Researcher: The target is a bacterial YdhG-like domain-containing protein, with the sequence MNASLIIDDIIANLADWRGIMFASIRRIIHDADSEIIEELKWMGTPVWSHNGIVCLAKAFKDKVKITFPNGASLSDPNKIFNAELGGKQWRAIDIYKDDKINENSLKMLIQSTVNYNSAKLKAGKTKGTIKNKSSK

The starting nanobody, numbered sequentially along its chain, is QVQLVESGGGLVQAGGSLRLSCAASGFTYRPDVMAWYRQAPGKEREWVAAIYIKRGVTKYADSVKGRFTISRDNAKNTVYLQMNSLKPEDTAVYYCYVISKGDYWGQGTQVTVSA

Modeller: All structures and outcomes here are computed predictions, not measurements.

Researcher: The first round is Ile99Phe, in the binder's CDR3. The isoleucine packs against the target's Ala23, Ser24 and Arg27. In what direction, if any, would this move predicted binding?

Modeller: Sharply downward, so the start remains the parent sequence. No reliable bound arrangement emerges. A rigid aromatic ring may be too bulky for a spot that isoleucine fills against the target's helix.

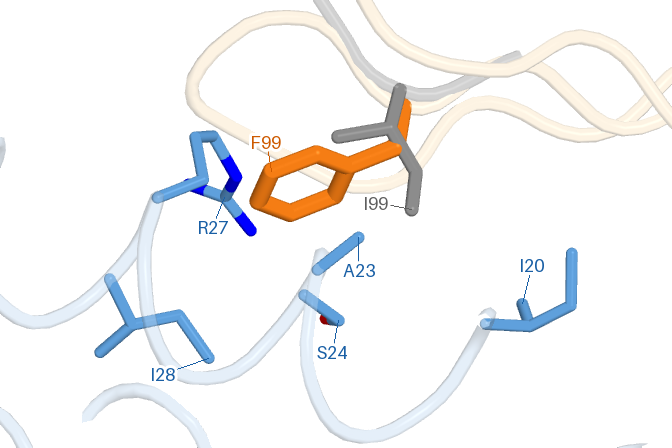
Ile99Phe is overlaid on the parent's pose near target Ala23, Ser24 and Arg27, with the old side chain gray, the new one orange and target residues blue. Throughout, dashed lines are the polar contacts of just the one model drawn; some don't hold up in repeat predictions, and the text doesn't count them.

Researcher: In CDR2, Tyr52 rests on the target's Ile11, Ala12 and Gly19 and hydrogen-bonds to the backbone of its Ile20. Is predicted binding preserved, improved or reduced following Tyr52Lys?

Modeller: Greatly reduced, and the change is dropped. The placement of the nanobody becomes uncertain. Lysine gives up both ring and hydroxyl, and probably brings a charge into a largely nonpolar patch.

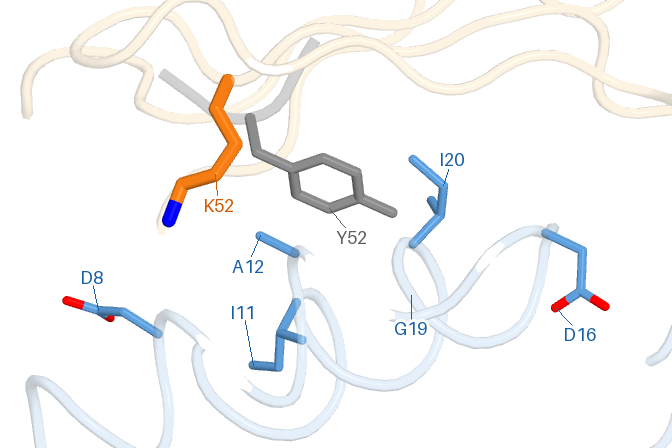
Tyr52Lys is overlaid on the parent's pose near target Ile11, Ala12, Gly19 and Ile20.

Researcher: In CDR3, Ser100 grazes the target's Arg27. Asp103 forms a salt bridge with that arginine and a hydrogen bond with target Ser24, though it lies near the target's own Glu103. Is Ser100Met/Asp103Asn neutral for predicted binding?

Modeller: No, it's strongly detrimental, and neither change is kept. There is no trustworthy complex to inspect. Asparagine cannot form the salt bridge, which may matter more than easing repulsion from the glutamate, but methionine could also contribute.

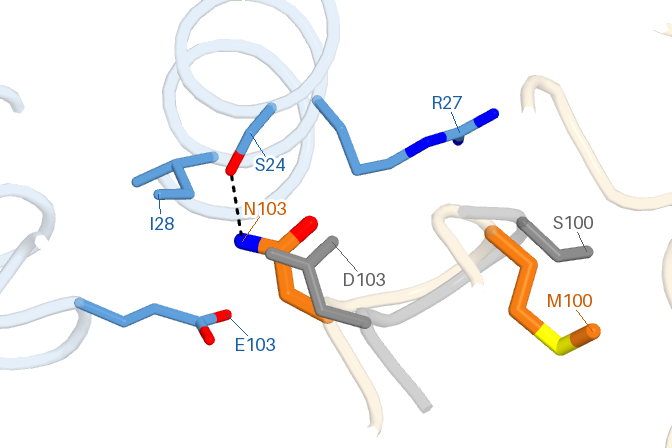
Ser100Met/Asp103Asn is shown with target Ser24, Arg27, Ile28 and Glu103.

Researcher: Tyr52Met/Lys59Tyr replaces that same CDR2 tyrosine and a lysine lying against the target's Asn13 and Ala15. Which way, if any, would modelled binding move?

Modeller: Far downward, so the parent sequence stands. The binding position is left unresolved. Methionine is hydrophobic but lacks tyrosine's flat ring and hydrogen-bonding hydroxyl. That is a plausible cause, though inseparable from the change at 59.

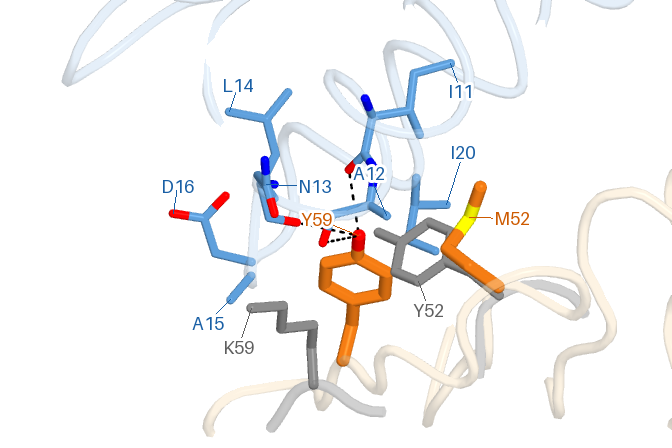
Tyr52Met/Lys59Tyr is shown with target Ile11, Ala12, Asn13, Ala15 and Ile20.

Researcher: Also in CDR2, Lys54 makes a salt bridge with the target's Asp8, and Val57 packs against its Ala12. Does Lys54Arg/Val57Lys preserve, improve or reduce predicted binding?

Modeller: It improves it, and this becomes the parent sequence. Arg54 keeps the salt bridge and adds packing against Asp8, despite sitting near the target's positive Arg26. Lys57 still touches Ala12 and gains a hydrogen bond to target Asn13. A like-charge approach between framework Glu44 and target Asp98 also disappears. Longer side chains with polar tips seem to suit this helix, though neither change can be credited alone.

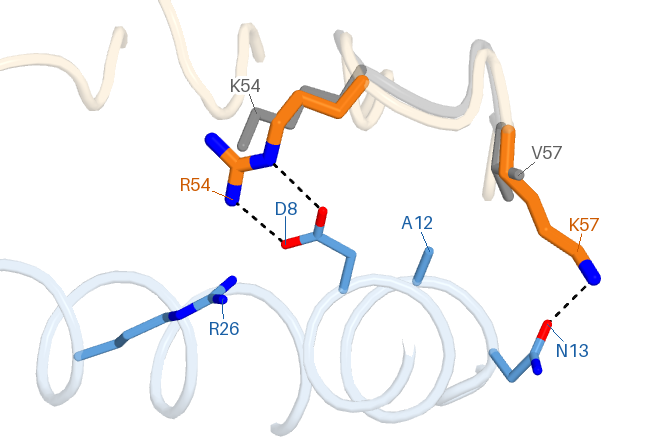
Lys54Arg/Val57Lys is shown with target Asp8, Ala12, Asn13 and Arg26.

Researcher: In CDR3, Ile99 sits on the target's Ala23, Ser24 and Arg27, while Lys101 only brushes its Arg27 and Asp31. Is Ile99Gln/Lys101Trp neutral as far as predicted binding goes?

Modeller: No, it's very harmful, and both changes are discarded. No dependable docking is found. Together with the phenylalanine result, this suggests position 99 prefers a compact nonpolar side chain, although the bulky tryptophan may share responsibility.

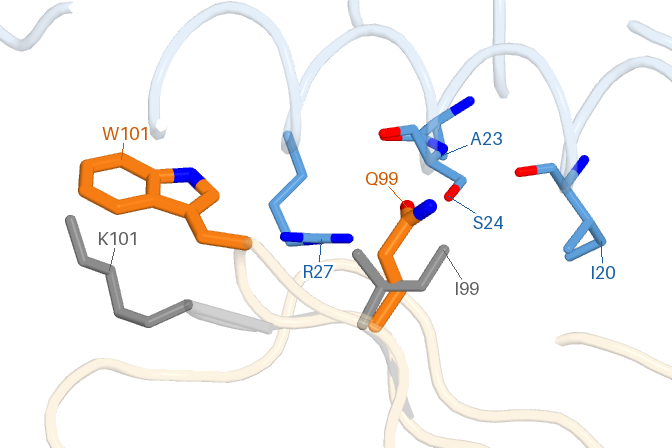
Ile99Gln/Lys101Trp is overlaid on the parent's pose near target Ala23, Ser24 and Arg27.

Researcher: Lys101Asp/Asp103Thr alters that lightly touching lysine and the aspartate bonded to the target's Ser24 and Arg27. In what direction, if any, would computed binding shift?

Modeller: Steeply downward, leaving the parent sequence as it is. The complex cannot be placed with confidence. Threonine, like asparagine, removes the charge facing Arg27, and an acid at 101 apparently cannot substitute. It may even add repulsion from target Asp31.

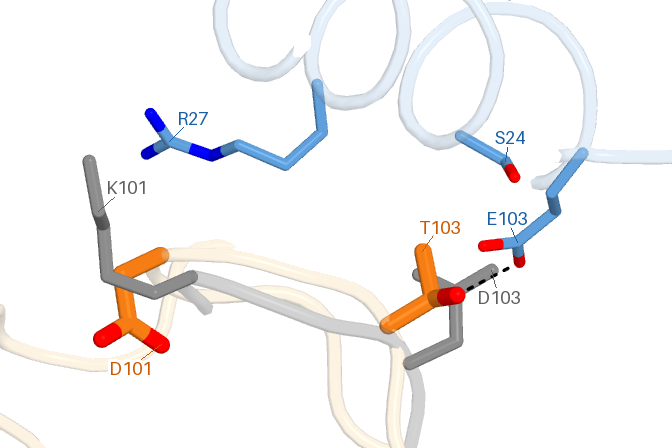
Lys101Asp/Asp103Thr is shown with target Ser24, Arg27 and Glu103.

Researcher: Ala35, in CDR1, has only a glancing contact with the target's Ile20, as Ser100 does with its Arg27. Is predicted binding preserved, improved or reduced following Ala35Val/Ser100Gly?

Modeller: Reduced by a wide margin, so neither stays. No convincing bound structure appears, and such faint contacts don't explain the loss. Valine might crowd its neighbours, or glycine might loosen CDR3.

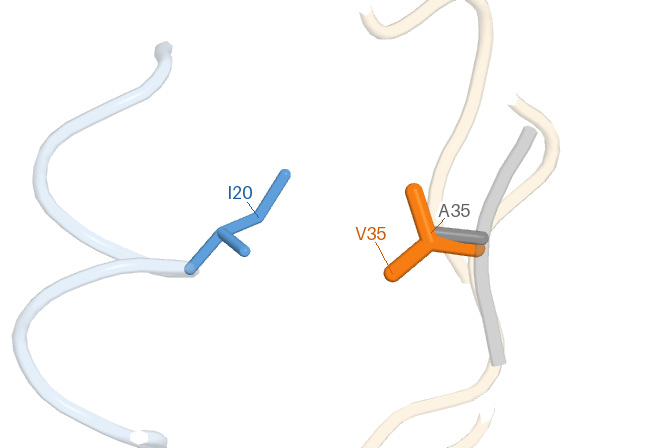
Ala35Val is shown beside target Ile20.

Researcher: Tyr97Arg/Ser100Asp changes a CDR3 tyrosine that packs against the target's Ile20, plus the serine at the edge of its Arg27. Is that expected to be neutral for binding?

Modeller: No, the predicted loss is large, and the pair is set aside. The nanobody's position is again uncertain. Arginine's charged tip is probably a poor partner for the nonpolar Ile20, though the aspartate's effect is unknown.

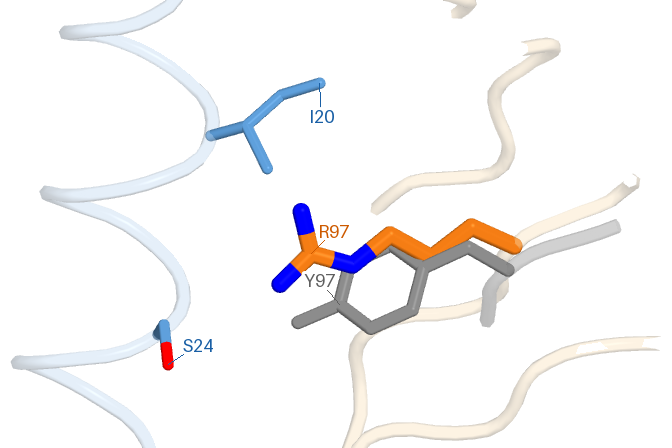
Tyr97Arg is shown with target Ile20 and Ser24.

Researcher: Val33, in CDR1, skims the target's Ile20 and Ala23, and Tyr97 leans on that same isoleucine. Which way, if any, would Val33Thr/Tyr97Asn move predicted binding?

Modeller: A long way down, so the parent sequence holds. No credible complex results. Both changes make the surroundings of Ile20 more polar, and asparagine is much smaller than tyrosine. Lost hydrophobic cover would fit this round and the previous one.

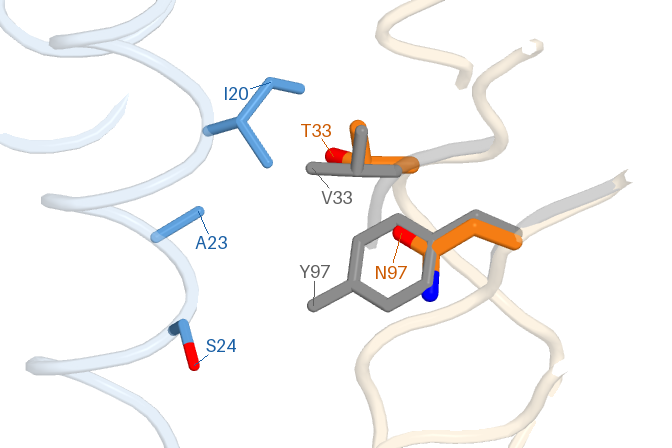
Val33Thr/Tyr97Asn is overlaid on the parent's pose near target Ile20, Ala23 and Ser24.

Researcher: Arg54 packs and pairs its charge with the target's Asp8, close to its Arg26, while Ser100 scarcely reaches its Arg27. Does Arg54Gly/Ser100His preserve, improve or reduce modelled binding?

Modeller: It reduces it heavily, and neither change is retained. The bound arrangement is unclear. Glycine removes the salt bridge that both lysine and arginine provide, a likely cost. Still, every variant that replaces Ser100 so far fares badly, always alongside another change, so histidine may matter too.

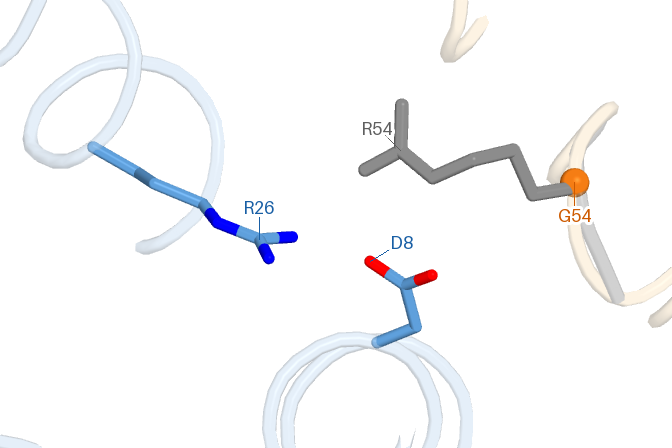
Arg54Gly is overlaid on the parent's pose near target Asp8 and Arg26.

Researcher: Tyr52 now packs against the target's Ile11, Ala12, Gly19 and Ile20, and hydrogen-bonds to the Ile20 backbone. Is Tyr52Phe a neutral change for predicted binding?

Modeller: No, it's severely detrimental, and tyrosine stays. Phenylalanine packs against the same residues, but the hydrogen bond is gone. Since only the hydroxyl differs, that bond appears to be a key anchor, which also fits the lysine and methionine results.

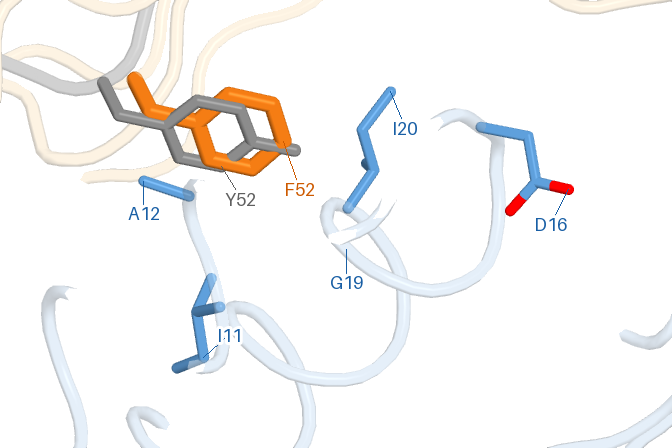
Tyr52Phe is shown with target Ile11, Ala12, Gly19 and Ile20.

Researcher: Tyr52Phe/Lys101Arg pairs that change with one at the lysine bordering the target's Arg27 and Asp31. In what direction, if any, would predicted binding go?

Modeller: Strongly downward, so the parent sequence is unchanged. This time no reliable placement emerges. The missing hydroxyl could account for the drop, and arginine evidently doesn't make up for it.

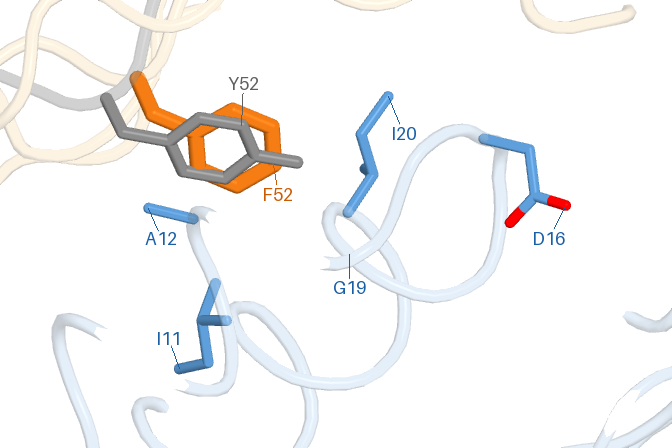
Tyr52Phe is shown near target Ile11, Ala12, Asp16, Gly19 and Ile20.

Researcher: Neither Met34 in CDR1 nor Ile53 in CDR2 has a consistent contact with the target. Is predicted binding preserved, improved or reduced following Met34Leu/Ile53Val?

Modeller: Improved, and both enter the parent sequence. Neither new residue makes a steady target contact, and the binder's Lys59 loses its packing against target Leu14 and Ala15, so contacts don't explain the gain. The pair might help the loops settle through packing within the nanobody.

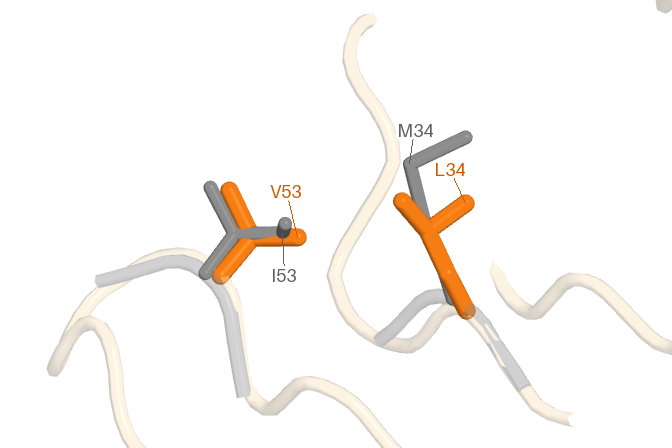
Met34Leu/Ile53Val is shown, with no target residue close enough to be drawn.

Researcher: The binder's Asp103 hydrogen-bonds to the target's Ser24 and forms a salt bridge with its Arg27. Is Asp103Glu neutral as far as predicted binding goes?

Modeller: No, it's beneficial, and it is kept. Glutamate maintains both bonds and also packs against Ser24 and Arg27. Its extra methylene probably allows a closer fit while retaining the charge that asparagine and threonine lack.

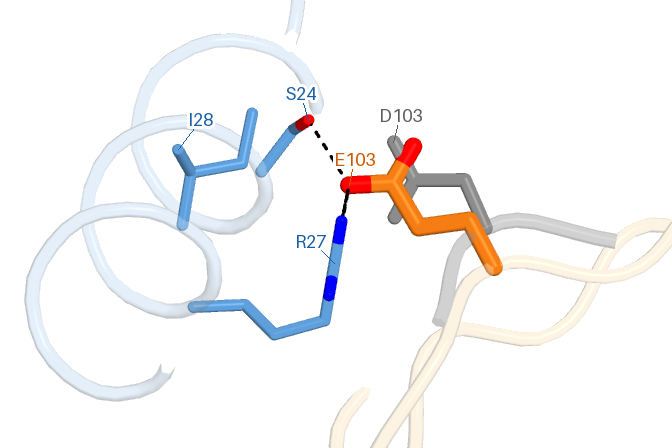
Asp103Glu is shown with target Ser24, Arg27 and Ile28.

Researcher: Which design comes out best overall?

Modeller: The one carrying Met34Leu/Ile53Val/Lys54Arg/Val57Lys/Asp103Glu. It is predicted to bind far better than the start, with a confidently modelled interface. Its sequence is QVQLVESGGGLVQAGGSLRLSCAASGFTYRPDVLAWYRQAPGKEREWVAAIYVRRGKTKYADSVKGRFTISRDNAKNTVYLQMNSLKPEDTAVYYCYVISKGEYWGQGTQVTVSA

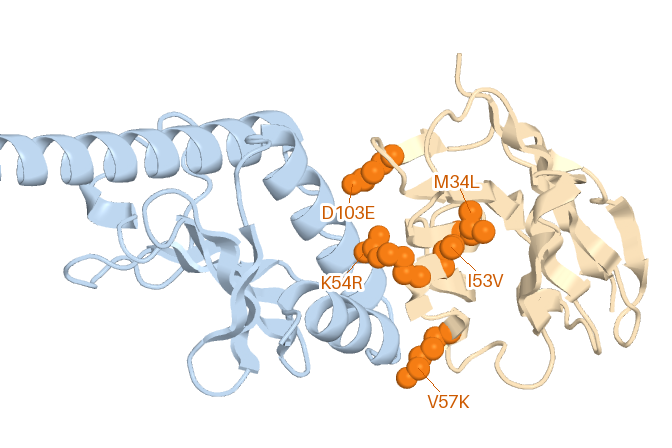
The final complex has the target in pale blue, the binder in pale orange and side chains that differ from the start as orange spheres.

Researcher: What does this target want from a binder?

Modeller: The predictions favor nonpolar packing around the target's Ile20 and Ala23, flanked by complementary charges. At the centre, they favor tyrosine at binder position 52 for its ring and its hydrogen bond to the Ile20 backbone, along with a compact isoleucine at 99 and, less certainly, tyrosine at 97.

On one flank, they favor long positive side chains in CDR2: Arg54 and Arg55 pair with target Asp8 and Asp9, and Lys57 reaches target Asn13. On the other, they favor an acid at binder position 103, preferably glutamate, facing target Ser24 and Arg27.

They most clearly disfavor losing the hydroxyl at 52 or putting an aromatic ring at 99. Paired changes also caution against removing the charge at 54 or 103, making the cover over Ile20 more polar, and assuming that lightly touching residues such as the binder's Ser100 are free to vary.